# Mutating a nanobody against Culicoides CSON003531

The target was the Culicoides protein CSON003531, possibly a single domain of it: MEIRYQFIYLLALYFLNYLQHVHSGVSMDQLRQTGTLLRQSCQPKFKLTDEQADAIRDGAMPDYKEGKCYLNCLLEMLGVLKKGKILADKAIKTAETMLPPEMKDEFIAGINICKDIPLGKDACENALIIAKCAIDNIPQFFLP

The starting nanobody, numbered sequentially along its chain, was: EVQLVESGGGLVQAGGSLRLSCVASGIDSLGSLMAWYRQPPGNERDWVATIIDGNGAYADSVKGRFTVSRDNAKNTLYLQMNSLEPEDTATYYCWDVDDDIWGQGTLVTVSS

This is the structural model for those sequences.
């Protein structure tokens, strides 16, 4: 009897967790589809191969100019970066609108850490510096 | 002053179609990343569609029925809504993500 109640209770917790995960999956679906569109727009502009863009998606930060400028293109389209400068207020608003609830606080905290990072004159180099800062300070940071 | 103005909403019977427009004024061009959201009565805003350049992405609930498009010469974003259902009843908003500008919304009501 008591074991059956524990089993039913654990099944209910599993289904509640599944439903919550499916809802996060819908929000993640928006992010994945938006990321696909961003890559479709930016990748050809800098003539990155699929292998190069896949490597960046998987966290291998580029040491070549075209990859850095690709990062800048992605960040500028999201309104996060403009002319080599972080638009922290816009980045926070975008995160609040587009991110699943479980990701928002960590992204906003990371934006606040990265918003004052020293930057130079080259927008593409700045995009790389910002991407590295985001990887270090946003546990669930990802690139398309 | 930059503004986005939605239009084309109204009352339509289930199975019908509407085309929404979102016209920008006070700027030379729409942002590269544009989106449609909707707010059903008494609910939060839900994502509907995103467009970057000429390529669109869609929420599962509207995929195959709605099409997002843009005419950059007219600074206008469109949402073609076909096979409308009562669940599509909402205020529809356009969002220029690059510029962080929202329109004021246009109401769509779908009756049985």
């Amino acid at each position: 009897m008591e074991i059956r109640y524990q089993f039913i209770y654990l099944l209910a917790l599993y289904f509640l967790n599944y439903l919550q995960h499916v809802h996060s999956g819908v929000s993640m679906d928006q992010l994945r589809q938006t990321g696909t569109l961003l890559r479709q727009s930016c990748q050809p502009k800098f003539k990155l191969t699929d292998e190069q863009a896949d490597a960046i998606r998987d966290g291998a930060m580029p040491d070549y100019k075209e990859g850095k400028c690709y990062l800048n293109c992605l960040l500028e389209m999201l309104g996060v970066l403009k002319k080599g400068k972080i638009l922290a207020d816009k980045a926070i608003k975008t995160a609040e609108t587009m991110l699943p609830p479980e990701m928002k606080d960590e992204f906003i905290a990371g934006i606040n850490i990265c918003k004052d990072i020293p930057l130079g004159k080259d927008a593409c180099e700045n995009a790389l510096i910002i991407a590295k800062c985001a990887i270090d300070n946003i546990p669930q940071f990802f690139l398309p | 002053e930059v503004q986005l103005v939605e239009s084309g909403g109204g009352l339509v019977q289930a199975g019908g179609s509407l085309r929404l427009s979102c016209v920008a004024s006070g700027i030379d061009s729409l942002g590269s990343l544009m989106a449609w959201y909707r707010q059903p009565p008494g609910n939060e805003r839900d994502w509907v569609a995103t467009i970057i350049d000429g390529n669109g992405a869609y929420a599962d609930s509207v995929k195959g029925r709605f099409t997002v498009s843009r005419d950059n010469a007219k600074n206008t974003l469109y949402l073609q809504m076909n096979s409308l259902e009562p669940e599509d009843t909402a205020t529809y908003y356009c969002w220029d993500v690059d510029d962080d500008i929202w329109g004021q919304g246009t109401l769509v009501t779908v009756s049985s």

All structures and outcomes were predicted by computer, and none was measured in a laboratory.

## D53G/G56R/A57G/Y58F

In the binder's CDR2, D53 hydrogen-bonded to target S41, G56 grazed target L37, A57 lay against target Q33 and L37, and Y58 made a backbone hydrogen bond with target Q33. Predicted binding was far weaker with all four mutated. The mutant could not be placed reliably, leaving the cause unclear.

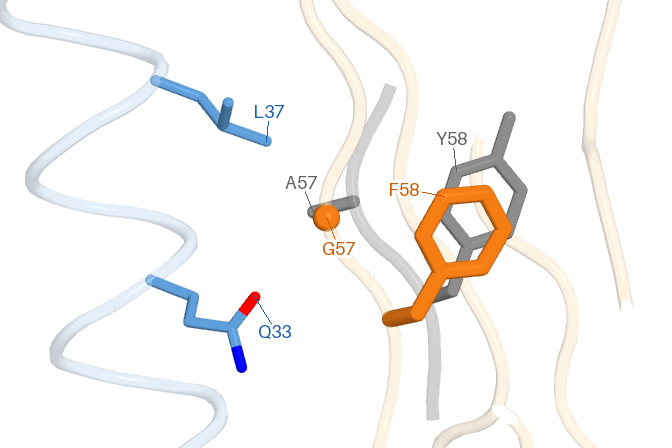
A57G and Y58F near target Q33 and L37, with old side chains gray, new ones orange and target residues blue. Here and below, any dashes link polar atoms that lie close in one sampled model; the text counts only contacts that most of the models share.

## S32P

S32, in CDR1, only brushed target M77. Proline made a better predicted binder, which became the template. P32 rested against that methionine, and binder W47 gained contact with target Q33. The nonpolar ring probably suited methionine better than a hydroxyl did, and may have stiffened the loop.

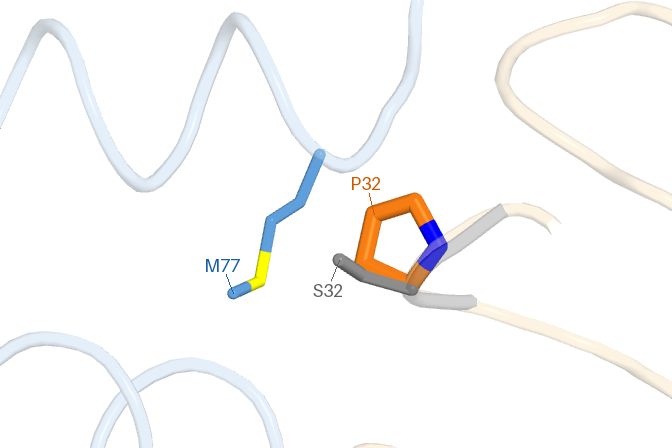
S32P beside target M77.

## G56I/W95L/D98W/D99Y

In CDR3, W95 covered target T97 and M98, while D98 made a backbone hydrogen bond with target K90. Binder D99 and G56 skimmed target K90 and L37, respectively. The combination was predicted to be harmful. W98 added contacts with target G79 and K82, but L95 lost target M98, and packing by binder Y37 and I52 diminished. The new contacts apparently could not compensate.

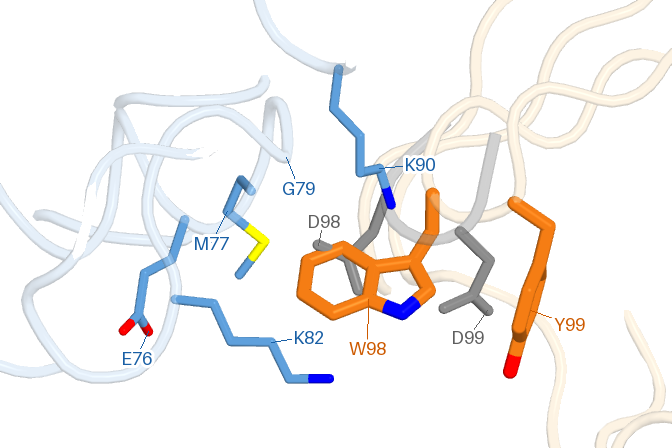
D98W and D99Y with target E76, M77, G79, K82 and K90.

## W95Q

Here only the tryptophan lying on target T97 and M98 changed. The predicted loss was large. Glutamine found no lasting contact, and binder Y37 and W102 also came away from target T97. The broad indole ring therefore seemed to support a whole aromatic cluster, which a flexible polar side chain could not.

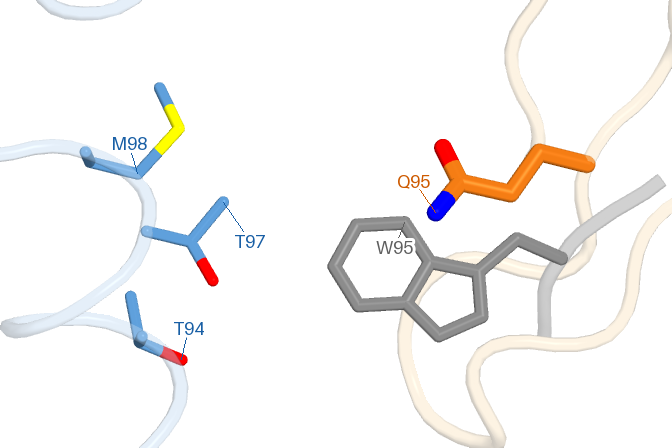
W95Q facing target T94, T97 and M98.

## P32A/D53N/G54S/D100Q

P32 rested on target M77, D53 bonded to target S41, G54 had no steady partner, and D100 formed a salt bridge with target K93. This mutant was a poorer predicted binder. Q100 exchanged the bridge for hydrogen bonds to target T94 and the target K90 backbone, N53 kept its bond, and A32 scarcely reached the methionine. Lost packing or lost charge could have been responsible.

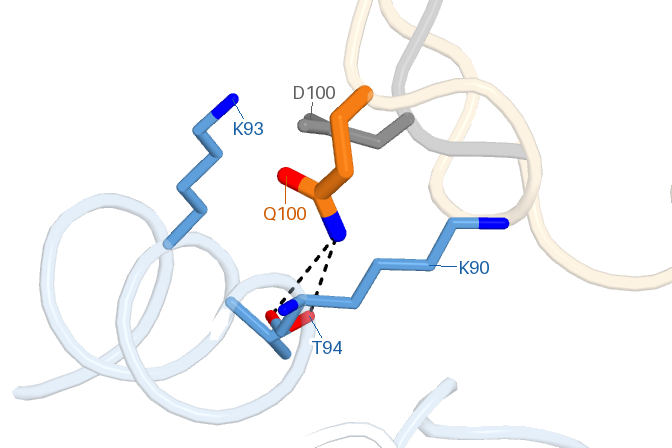
D100Q among target K90, K93 and T94.

## N55Y

N55, in CDR2, lightly touched target L37 and Q40. Tyrosine weakened predicted binding. Its ring did settle against target Q40, so the contacts did not explain the loss: touching more of the target was not enough.

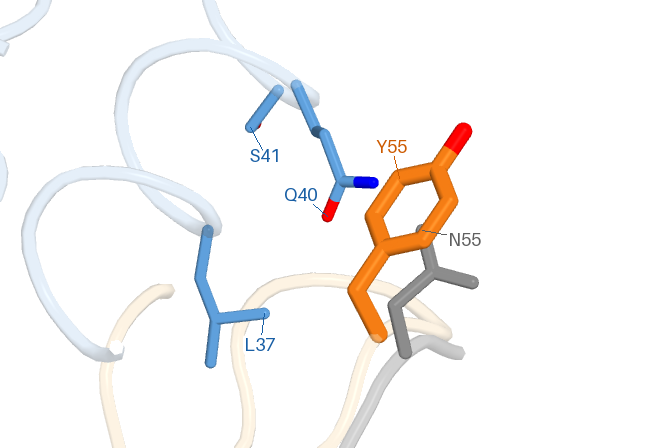
N55Y near target L37, Q40 and S41.

## D53N

D53, the hydrogen-bond partner of target S41, was next mutated alone. The result was a predicted loss. Asparagine kept the bond and is nearly the same size, which pointed to the missing negative charge as the likely cause.

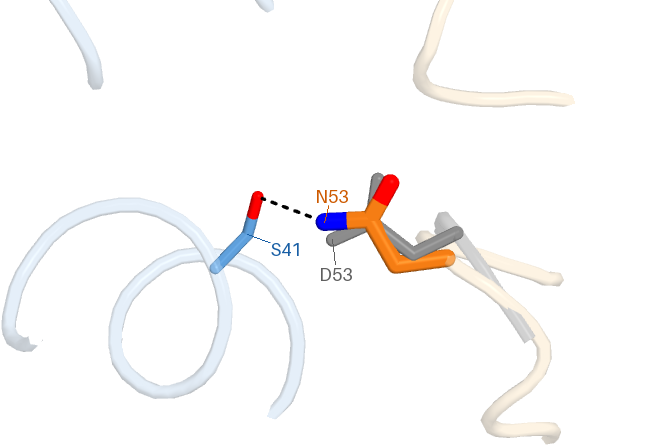
D53N beside target S41.

## L33G/D98S/D99S/D100S

L33, in CDR1, sat loosely near target T34, L38, M77 and L78, while the three CDR3 aspartates faced target K90 and K93. Replacing all four was predicted to be harmless but no improvement, and the template stayed. The backbone bond to target K90 and the salt bridge disappeared, although S100 still leaned on target K93 and binder D53 fitted more closely against target S41. These three charges appeared dispensable, at least in this combination.

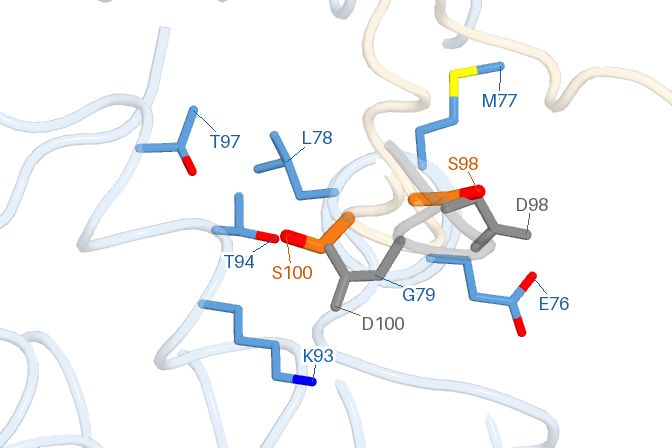
D98S and D100S with target E76 through G79, K93, T94 and T97.

## G56D

G56 made only glancing contact with target L37. With aspartate there, predicted binding was much weaker. The contact was just as faint afterward and offered no explanation. Glycine may have allowed a loop shape that other residues resist, consistent with the earlier losses involving arginine and isoleucine here.

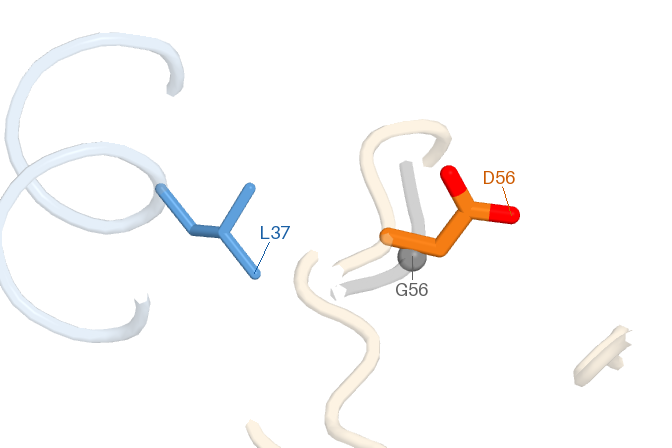
G56D next to target L37.

## P32Y/N55I/W95F/D98N

On the target, M77 met binder P32, L37 and Q40 bordered binder N55, T97 and M98 lay under binder W95, and K90 bonded to binder D98. A large predicted loss followed these mutations. Y32 kept its contact, I55 gained packing, and N98 bonded to the target M77 backbone. However, F95 missed target M98, and binder Y37 and W102 left target T97. The resemblance to W95Q suggested that even phenylalanine was too small.

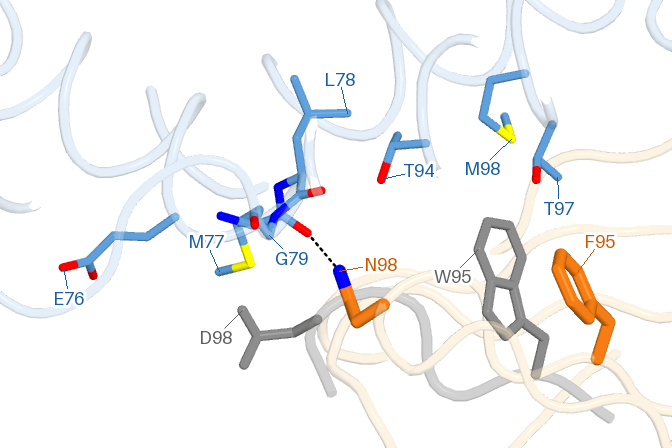
D98N and W95F with target E76 through G79, T94, T97 and M98.

## L33K/T50I/A59E/D98F

L33 bordered target T34, L38, M77 and L78, T50 pressed on target L37, A59 grazed target D29, and D98 bonded to target K90. The mutant was a far poorer predicted binder. No dependable binding arrangement emerged. Lysine near a nonpolar patch and glutamate near an aspartate were plausible liabilities, but neither was tested alone.

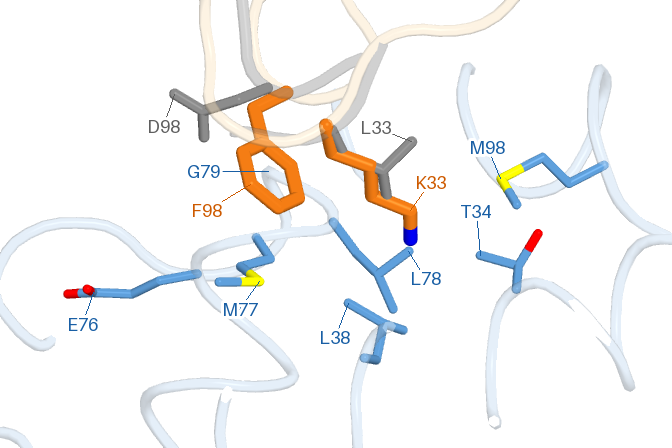
D98F and L33K overlaid on the template's pose, near target T34, L38, E76 through G79 and M98.

## L33Y/D53Y/Y58F/D98V

L33 touched the target only lightly, whereas D53, Y58 and D98 hydrogen-bonded to target S41, Q33 and K90, respectively. These mutations were predicted to be very harmful. Y33 filled space against target T34, L38 and M77, and F58 kept the backbone bond, but Y53 and V98 traded hydrogen bonds for packing. Given D53N, losing that charge probably contributed.

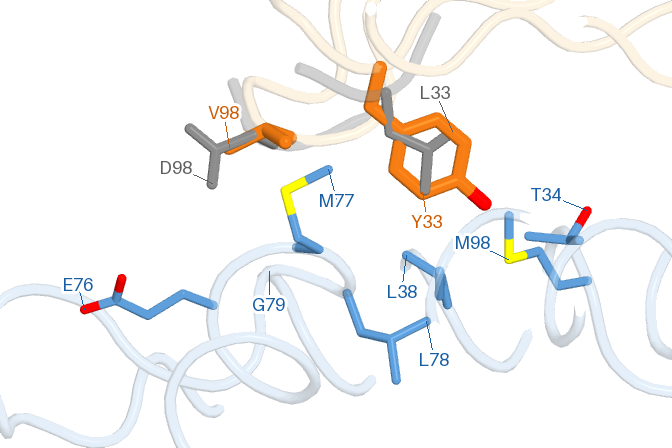
L33Y and D98V with target T34, L38, E76 through G79 and M98.

## P32D/L33I/Y58N/D98A

P32 and, more loosely, L33 met target M77, while Y58 and D98 made backbone bonds with target Q33 and K90. Predicted binding fell sharply. Both bonds vanished, D32 hardly reached the methionine, and binder W102 lost target T97. A salt bridge from binder D99 to target K90 appeared as the one from binder D100 broke. The damage may have been spread over several sites.

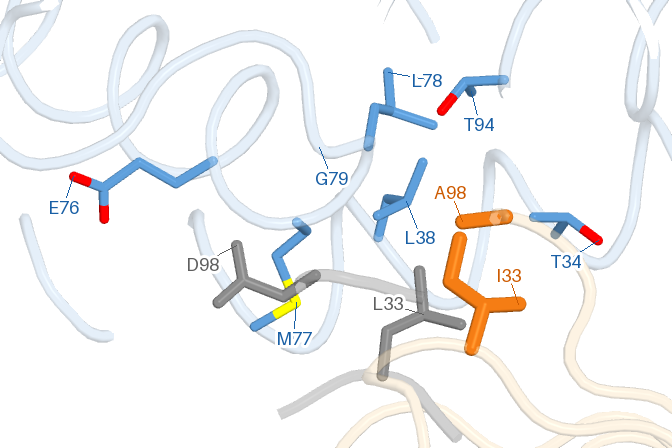
L33I and D98A with target T34, L38, E76 through G79 and T94.

## P32V/N55H/A57T/Y58L

P32 lay against target M77, and the three CDR2 residues lined the target helix bearing Q33, L37 and Q40. Mutating them brought a large predicted loss. The complex was too uncertain to read contacts from, though removing proline or crowding that helix could have played a part.

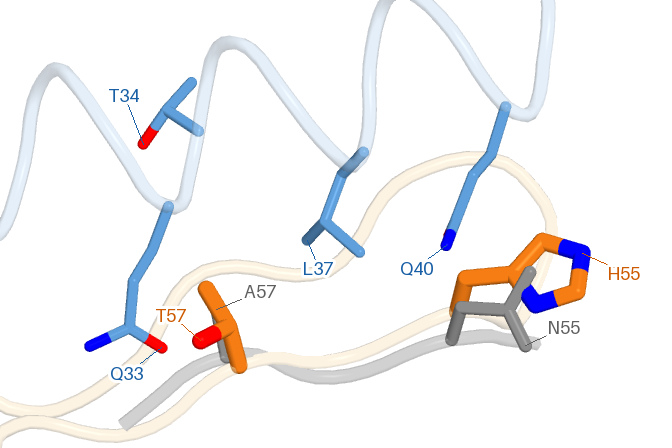
A57T and N55H overlaid on the template's pose, near target Q33, T34, L37 and Q40.

## L33K/I52V/D53S/V97I

I52 nestled among target L37, L38 and M77, with binder L33 at the edge of that patch. D53 bonded to target S41, and V97 rested on target L78. The mutant's predicted binding was far weaker. Its placement was unreliable, so any cause was conjecture, but it both removed the charge at 53 and again put lysine beside nonpolar residues.

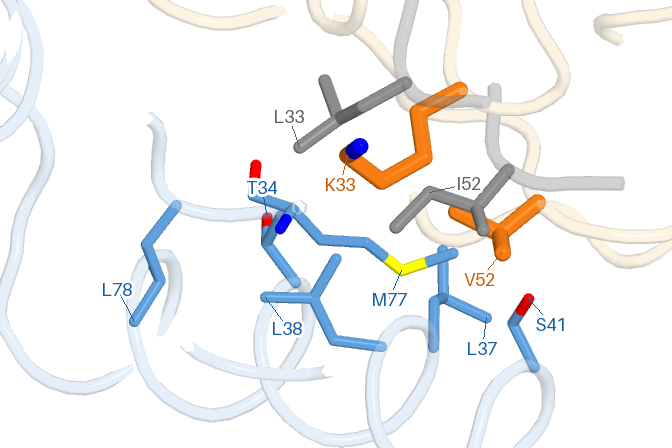
I52V and L33K with target T34, L37, L38, S41, M77 and L78.

## N55Y/A57G/V97Q/D98E

N55 skimmed target L37 and Q40, A57 met target Q33 and L37, V97 lay on target L78, and D98 bonded to target K90. Together the mutations gave a predicted gain, and all were kept. Q97 hydrogen-bonded to target T94 and the target L78 backbone, while E98 preserved its backbone bond. Y55 spread across target L37, Q40 and S41, and binder D53 gained a salt bridge with target K45, although binder I52 lost target M77.

N55Y alone had been predicted to be harmful, so context mattered. The smaller G57 may have let CDR2 settle differently, or the Q97 bonds may have outweighed a cost, but no mutant separated these possibilities.

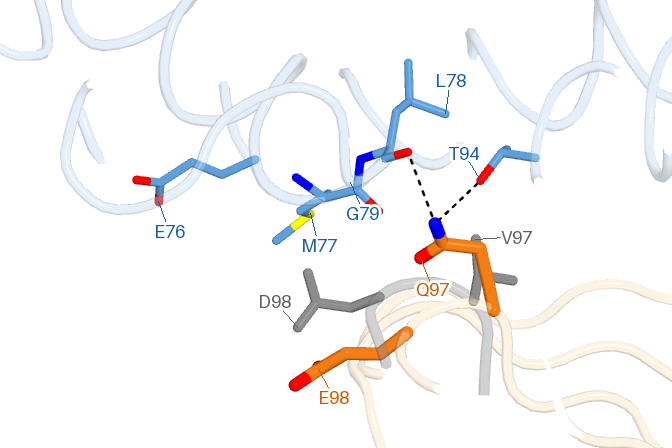
V97Q and D98E with target E76 through G79 and T94.

## S32P/N55Y/A57G/V97Q/D98E together

The best predicted binder carried these five mutations and had a confidently modelled interface: EVQLVESGGGLVQAGGSLRLSCVASGIDSLGPLMAWYRQPPGNERDWVATIIDGYGGYADSVKGRFTVSRDNAKNTLYLQMNSLEPEDTATYYCWDQEDDIWGQGTLVTVSS

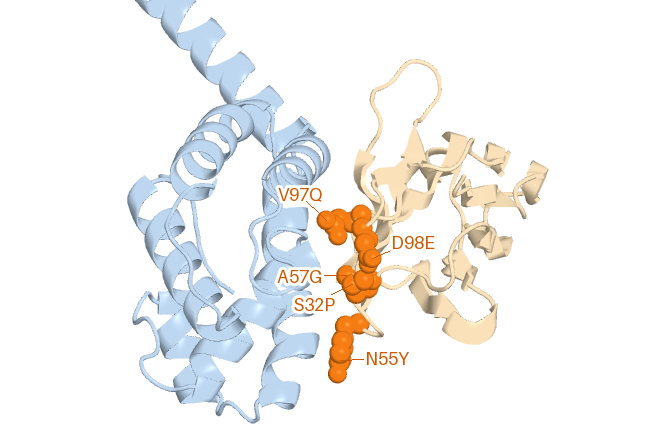
The whole final complex, with the target pale blue, the binder pale orange and side chains that differ from the start as orange spheres.

The predictions favored tryptophan at binder position 95, covering target T97 and M98 alongside binder W102. Single mutations also supported proline at 32, a negative charge at 53 and glycine at 56. In the final interface, binder T50, I52 and Y55 supplied packing around target L37, while the binder's aromatic Y37, W47 and Y58 held target Q30 and Q33. Tyrosine at 55 and a hydrogen-bonding glutamine at 97 were favored only as part of a set with G57 and E98.

Binder positions 33 and 98 to 100 tolerated small neutral residues when changed together. The predictions disfavored shrinking W95, neutralizing D53, giving G56 a side chain and, less certainly, placing lysine at 33. Extra contacts elsewhere never rescued a mutant that had given up W95 or D53.